Q: What surface of the target does this binder cover?

A: It covers a helical patch on ClpS, the ATP-dependent Clp protease adaptor protein, here from Synechocystis. The patch mixes methionines and valines with acidic and other polar side chains. The binder is a nanobody, and its structures and all changes in binding come from prediction, with nothing measured.

Q: Here is the target sequence: MATEVLNKPSNSTIRKHAPRYRVLLHNDDFNSMEHVVQTLIQTVAGMTQPQAVDIMMEAHVNGMSLVITCELEHAEFYCETLRSHGLSSTIEPDE

And here is the starting nanobody: QVKLQESGGGLVQPGESLTLSCAVSVRISDLAYMGWYRQAPGKQREMVASITDSGKLLYLDSVKGRFTVSRDNTKNTVKLQMNSLKPEDTAIYYCNAFQIEDYTSNEYWGQGTQVTVSS

Predicted starting complex, target first:
Amino acid sequence: MATEVLNKPSNSTIRKHAPRYRVLLHNDDFNSMEHVVQTLIQTVAGMTQPQAVDIMMEAHVNGMSLVITCELEHAEFYCETLRSHGLSSTIEPDE
Amino acid sequence: QVKLQESGGGLVQPGESLTLSCAVSVRISDLAYMGWYRQAPGKQREMVASITDSGKLLYLDSVKGRFTVSRDNTKNTVKLQMNSLKPEDTAIYYCNAFQIEDYTSNEYWGQGTQVTVSS
């Protein structure tokens, strides 16, 4: 079987659309730690205070942190909700 | 309410080591995180190393592999082991803690300890 021809499912490779998406939190210097932690807990189902603190601190130190991996509709909801509370958030495919 | 007191600063030569200690007036498990910041003259304060209540360790990139933050539960202290010190590590080092209580949060700072690495 030729390795350079379209013998792979082009849908799964070309689209770069996995069924799951990573929701990312980016560092910002404008929001209090309490606001970031509280927003994460209120927004993401099952989020605990220790998890939210870890996510917030990772973003603070390394510029970015993974909030959750989920299907697209939920990822869009989480990202939009975090942004509506003034946080910097994006989503990307989870290959 | 939460009191933080640093010790262990001093003057050292490049390549030498120091251990900073921070005595904490509450149980360390009652804090969301503890850590170390530093401030060099004319510069903004920057995070150096931290440990969260869950045990997650975070380091400034420029100190990774040289500095280690840890907790000593028997002495109720947080320590910063600083190895392979460089002149750019010269700063006042502050112990820092963050506590979350009943929908409020408090950030606490020590008075600072001077670390000077001669050139």

Numbering runs sequentially along each chain, without an antibody scheme. Each step mutates the current lead, the best design so far. What happens with Ala32→Asn + Thr52→Asn, in CDR1 and CDR2?

A: The pair ranks far worse. In the lead, binder Ala32 rests against target Val53, while binder Thr52 lies against target Val53 and Met57 and hydrogen-bonds to target Asp54. The mutant cannot be placed reliably, so its contacts are unknown. Larger, polar amides may fit poorly beside these nonpolar groups, but neither mutation can be blamed alone.

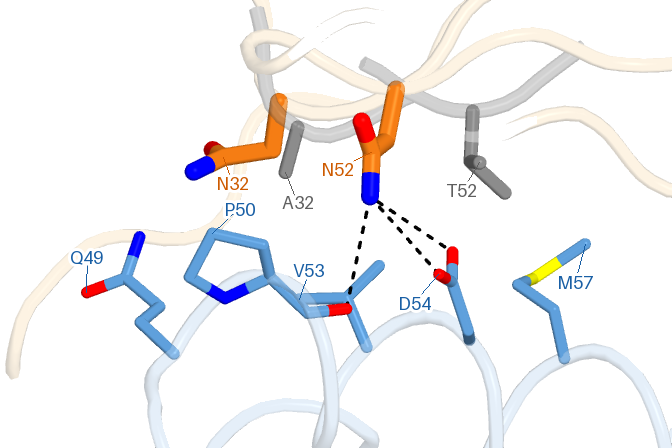
Ala32→Asn + Thr52→Asn, with old side chains gray, new ones orange, and target residues including Val53, Asp54 and Met57 blue. Throughout, dashed lines are the polar contacts of just the one model drawn; the text follows the consensus of the predictions, so the two can differ.

Q: What about Ile100→Thr + Ser105→Asn, in CDR3?

A: Computed binding goes down. Binder Ile100 meets target Val37 and Gln49, and binder Ser105 hydrogen-bonds to target Glu34. No dependable complex emerges for the mutant. Threonine offers less nonpolar surface and asparagine moves the hydrogen-bonding group outward, so either could be responsible.

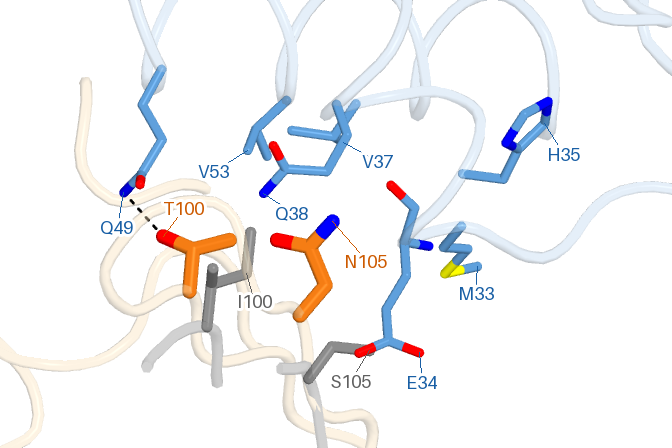
Ile100→Thr + Ser105→Asn near target Glu34, Val37 and Gln49.

Q: How does Ser54→Arg + Tyr103→His fare?

A: It ranks worse. Binder Ser54, in CDR2, hydrogen-bonds to target Asp54, while binder Tyr103, in CDR3, only grazes target Glu34. Arginine could in principle pair with aspartate, but it may be too long to replace a short hydroxyl contact. That is tentative, since the mutant's placement is uncertain and two residues change.

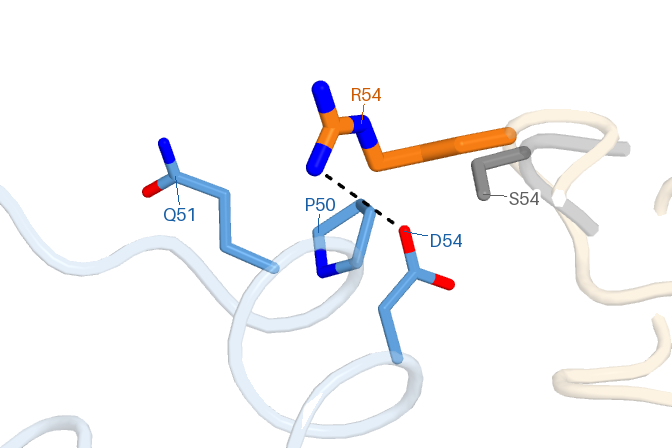
Ser54→Arg beside target Pro50, Gln51 and Asp54.

Q: And Tyr103→Lys on its own?

A: Computed binding stays about the same. Like the tyrosine, the lysine hardly reaches target Glu34. An opposite charge nearby apparently adds little without a close contact.

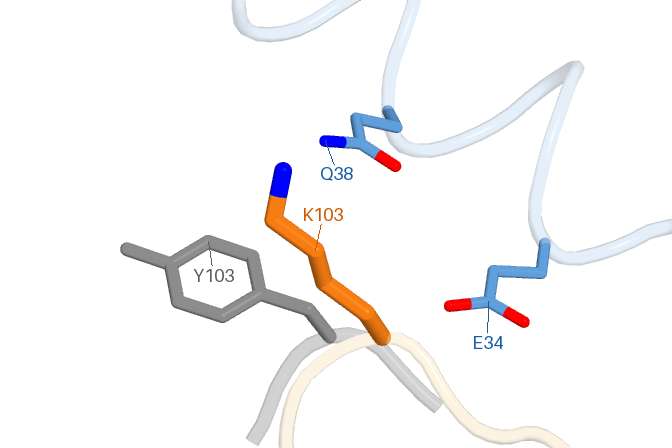
Tyr103→Lys with target Glu34 and Gln38.

Q: What does Thr52→Phe do?

A: It is predicted to impair binding. Threonine combines a methyl group, suited to target Val53 and Met57, with a hydroxyl, suited to target Asp54. Phenylalanine removes the hydroxyl and adds a bulky ring. Either could matter, though there is no trustworthy mutant structure to show how.

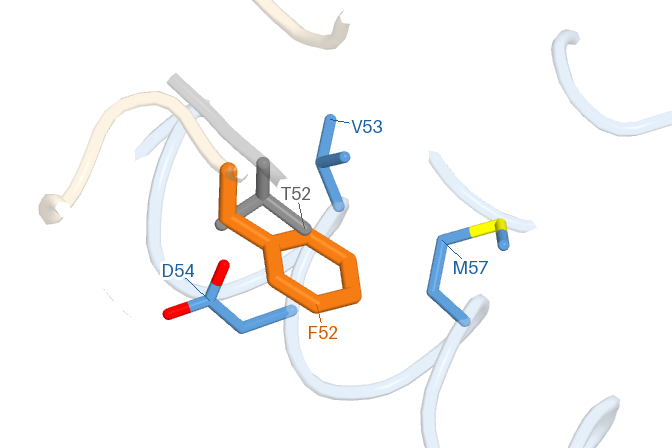
Thr52→Phe among target Val53, Asp54 and Met57.

Q: How about Ala32→Ser + Ile100→Pro?

A: This step ranks worse. It changes the binder alanine against target Val53 and the isoleucine against target Val37 and Gln49, and the resulting arrangement is unresolved. Serine brings polarity to a nonpolar contact, while proline restricts the backbone and could reshape CDR3. Their effects cannot be separated here.

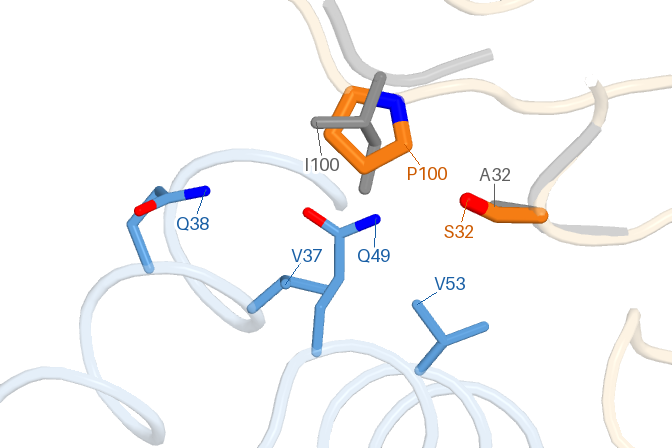
Ala32→Ser + Ile100→Pro with target Val37, Gln38, Gln49 and Val53.

Q: What comes of Thr52→Ser + Tyr59→Leu, both in CDR2?

A: Computed binding falls. Serine keeps the hydroxyl of binder Thr52 but lacks its methyl group, which may loosen the fit against target Val53 and Met57. Binder Tyr59 only brushes target Val61 and Asn62, yet its replacement could also contribute. The mutant's contacts are too uncertain to decide.

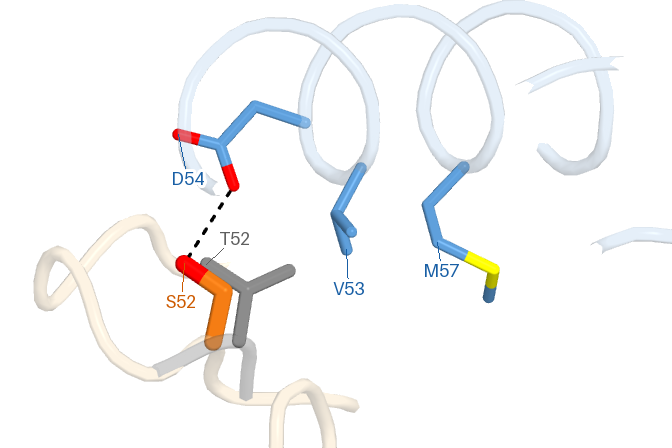
Thr52→Ser next to target Val53, Asp54 and Met57.

Q: And Tyr59→Pro alone?

A: It ranks worse. The tyrosine's faint contacts do not explain this, and the mutant has no reliable placement. Proline lacks a backbone NH and may distort the strand carrying binder Leu58, which does lie against the target.

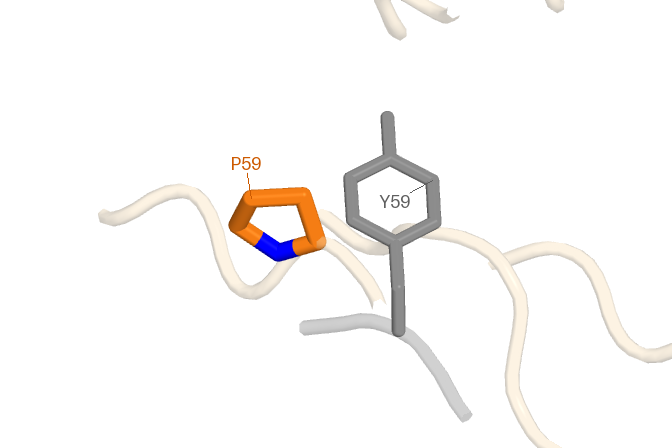
Tyr59→Pro, with no target residue close enough to be drawn.

Q: What is the result of Tyr33→Arg, in CDR1?

A: Computed binding drops sharply. Binder Tyr33 sits against target Met33 and Met57, and aromatic rings pair well with methionine's polarizable sulfur. Exchanging the ring for a flexible, charged chain probably sacrifices that fit, although the prediction leaves the arginine's position unsettled.

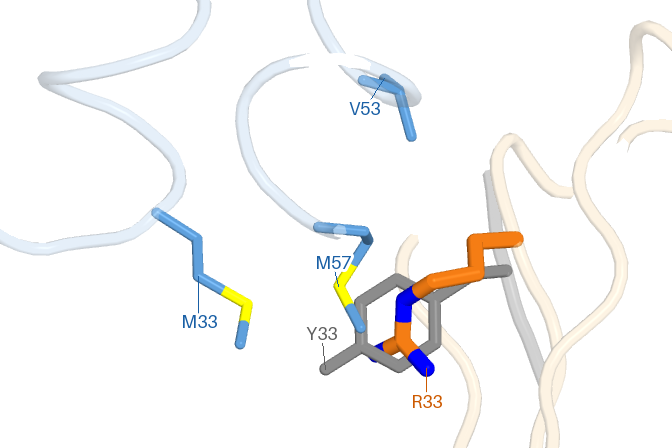
Tyr33→Arg with target Met33, Val53 and Met57.

Q: What about its neighbor, with Ala32→Met?

A: That ranks worse. Methionine is nonpolar, like the alanine touching target Val53, but much longer, and the mutant yields no convincing complex. Limited room would be consistent with this and with the earlier asparagine and serine variants, though both of those carry a second mutation.

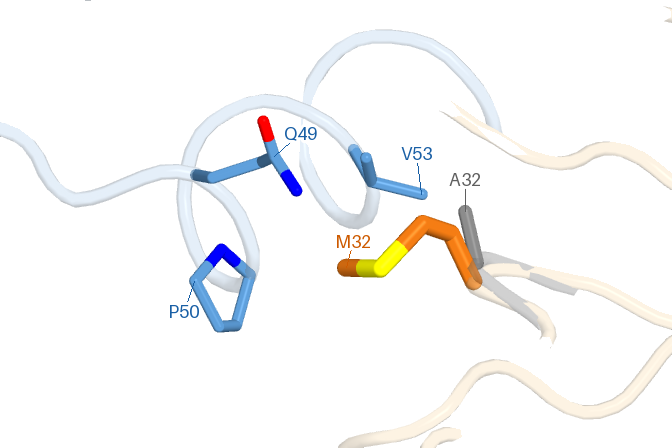
Ala32→Met near target Gln49, Pro50 and Val53.

Q: How does Thr52→Lys compare with the lead?

A: It ranks far worse. Target Asp54 offers an opposite charge, but no credible bound arrangement appears. Lysine may be too long and too charged for the space beside target Val53 and Met57. Together with the asparagine, phenylalanine and serine variants, this suggests that the site prefers threonine's compact, branched shape along with its hydroxyl.

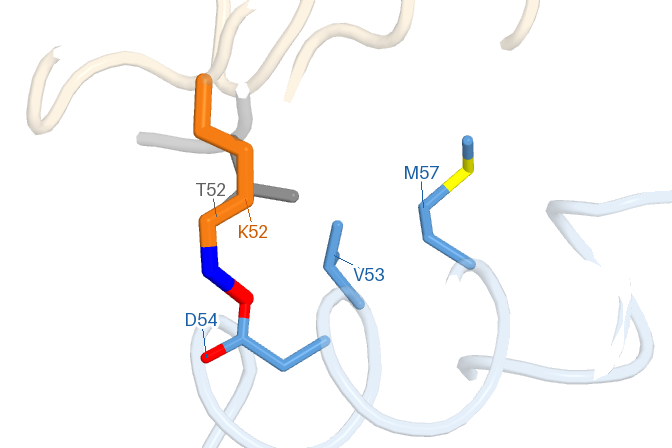
Thr52→Lys beside target Val53, Asp54 and Met57.

Q: And Tyr103→Asp?

A: The ranking is essentially unchanged. Aspartate skims target Glu34 just as tyrosine does. With aromatic, positive and negative side chains all ranking alike, binder position 103 seems to contribute little in this lead.

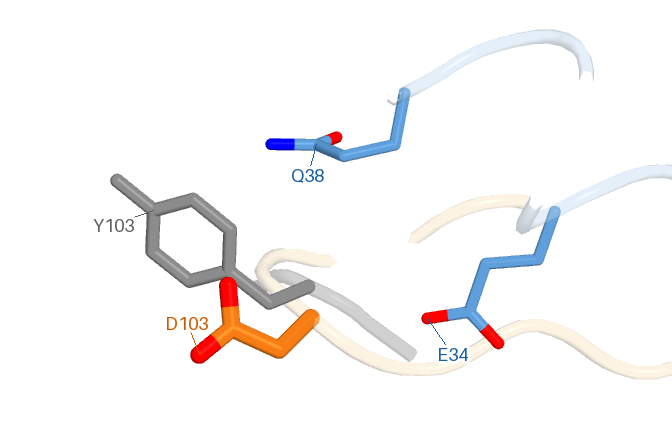
Tyr103→Asp near target Glu34 and Gln38.

Q: What happens with Leu58→Val, in CDR2?

A: The mutation is predicted to impair binding. Binder Leu58 spans target Met57, Glu58 and Val61. Valine is one carbon smaller and may not reach across that surface, an inference only, since the mutant's position on the target is unclear.

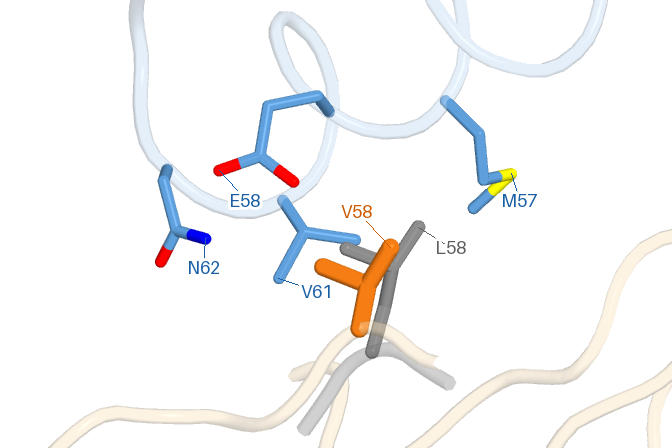
Leu58→Val with target Met57, Glu58, Val61 and Asn62.

Q: What does Phe98→Arg do, in CDR3?

A: It ranks far better and replaces the starting design as the current lead. Arginine keeps phenylalanine's contact with target Met33, plausibly through its hydrocarbon stem, and the differences appear elsewhere. Binder Ile100 trades packing against target Gln49 for a backbone hydrogen bond to it. Target Gln38 gains a backbone hydrogen bond with binder Asp102 and packing from binder Tyr103. Meanwhile, the binder's framework Tyr37 loses its hydrogen bond to target His60.

The benefit may come from CDR3 settling differently against the target. A positive charge could also suit this acidic surface, but no salt bridge is predicted for the arginine.

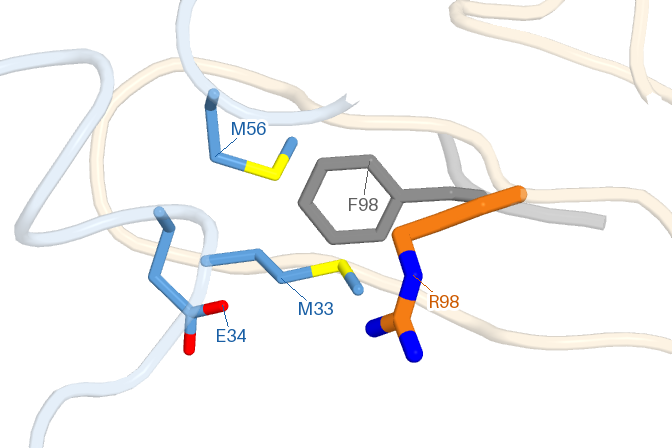
Phe98→Arg with target Met33, Glu34 and Met56.

Q: With Arg98 carried forward, how does Ile100→Tyr + Thr104→Asn fare?

A: Computed binding goes down steeply. Binder Tyr100 presses against target Glu34, Val37, Gln49 and Val53, but the backbone hydrogen bond to Gln49 disappears. So does the one between binder Asp102 and target Gln38. Binder Tyr33 also loses target Met33, and binder Thr52 loses target Val53. Binder position 104 scarcely touches target Glu34 before or after.

The large ring may push the binder out of its earlier fit, though this step does not isolate it. One residue can gain contacts while the interface as a whole suffers.

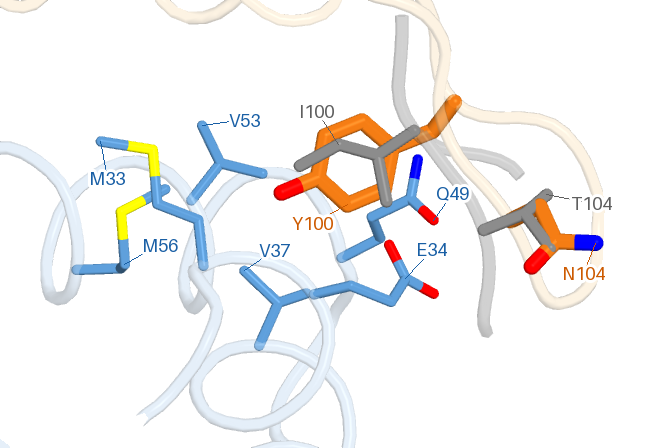
Ile100→Tyr + Thr104→Asn near target Glu34, Val37, Gln49 and Val53.

Q: And Thr104→Ser by itself?

A: It ranks about level with the current lead and is not kept. Both side chains make only glancing contact with target Glu34, so the methyl group seems dispensable here.

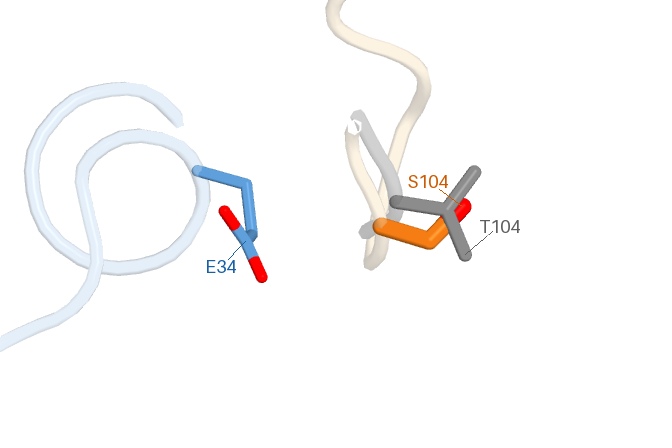
Thr104→Ser beside target Glu34.

Q: What about Ser50→Thr + Asp53→Glu, in CDR2?

A: Computed binding goes up, and both mutations join the current lead. Binder Ser50 hardly reaches target Met57, whereas Thr50 fits against it. Binder position 53 remains at the fringe of target Pro50. Threonine's added methyl may fill a small gap beside the methionine, but the gain belongs to the pair.

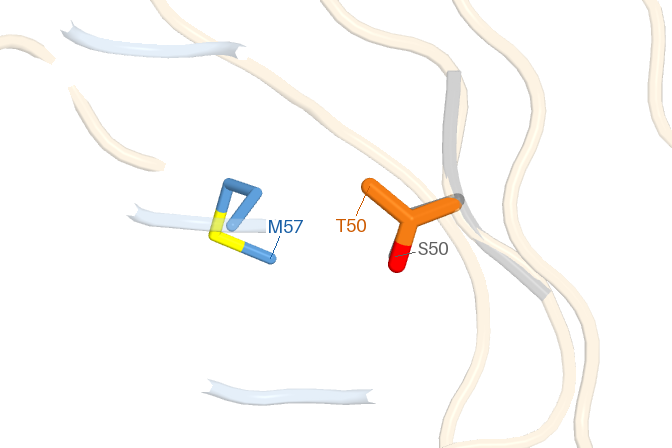
Ser50→Thr next to target Met57.

Q: How does Leu58→Ile + Tyr59→Val turn out?

A: It is predicted to improve binding and becomes the current lead. Binder Ile58 keeps leucine's contacts with target Met57, Glu58 and Val61. Binder Val59 makes a backbone hydrogen bond to target Asn62, where tyrosine only brushes target Val61. In the binder's framework, Tyr37 regains its hydrogen bond to target His60, and Met47 adds packing against target Met57 and His60. Binder Lys56 gives up its packing and salt bridge with target Glu58.

Both new residues branch at the beta carbon, which suits a strand and may reseat this edge of the binder. Branching alone seems insufficient, given the earlier valine at 58, but isoleucine also preserves leucine's size. Neither mutation can take sole credit.

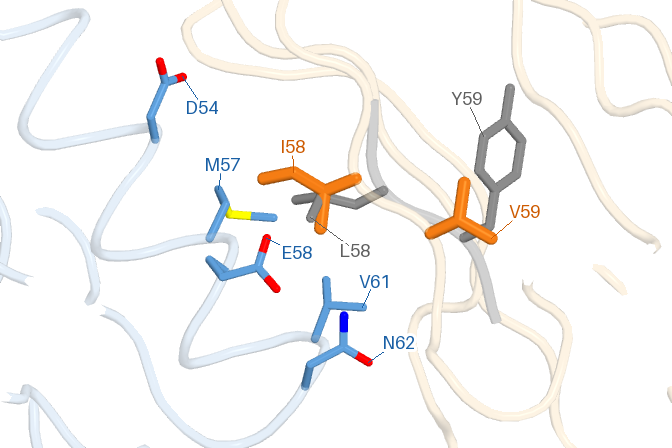
Leu58→Ile + Tyr59→Val with target Met57, Glu58, Val61 and Asn62.

Q: Which design ranks best overall?

A: The one carrying Ser50→Thr + Asp53→Glu + Leu58→Ile + Tyr59→Val + Phe98→Arg. It ranks far better than the start, and its interface is predicted with confidence.

Its sequence is: QVKLQESGGGLVQPGESLTLSCAVSVRISDLAYMGWYRQAPGKQREMVATITESGKLIVLDSVKGRFTVSRDNTKNTVKLQMNSLKPEDTAIYYCNARQIEDYTSNEYWGQGTQVTVSS

In this model, binder Glu53 also hydrogen-bonds to target Gln49 and rests on target Pro50, and binder Tyr103 hydrogen-bonds to target Gln42. The binder's framework Leu60 and Asp61 meet target Val61 and Asn62, respectively.

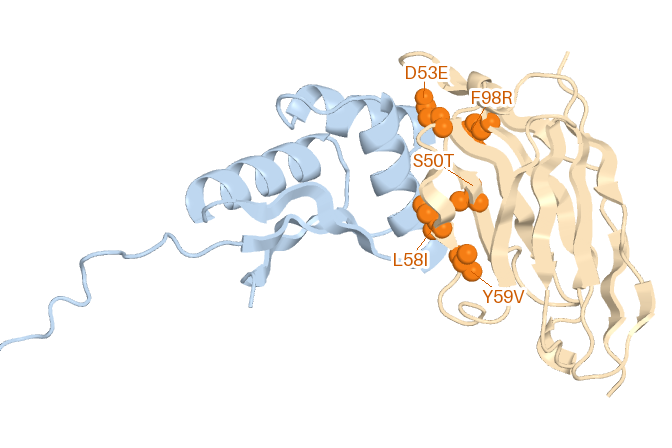
The whole final complex, with the target pale blue, the binder pale orange and side chains that differ from the start as orange spheres.

Q: So what does this target want from a binder?

A: The predictions favor closely fitted cover for target Met33, Val53, Met57 and Val61. On the binder, that means a small alanine at 32, an aromatic ring at 33, threonine at 52 and a nonpolar side chain of leucine's size at 58. Thr50 with Glu53, and Ile58 with Val59, are favored as pairs. Arginine at 98 gives the clearest single predicted gain.

Around that center, the favored design makes hydrogen bonds. Binder hydroxyls at 52 and 54 suit target Asp54, those at 105 and 37 suit target Glu34 and His60, and backbone bonds reach target Gln38, Gln49 and Asn62. Binder positions 103 and 104 tolerate the single mutations tried, although those at 103 precede its closer contact with the target.

The predictions argue against extra bulk at binder positions 32 and 52, long positive side chains at 33 and 52, a smaller residue at 58 and proline at 59. They also caution against replacing binder Ile100, Ser54 or Ser105, though that evidence comes only from paired mutations.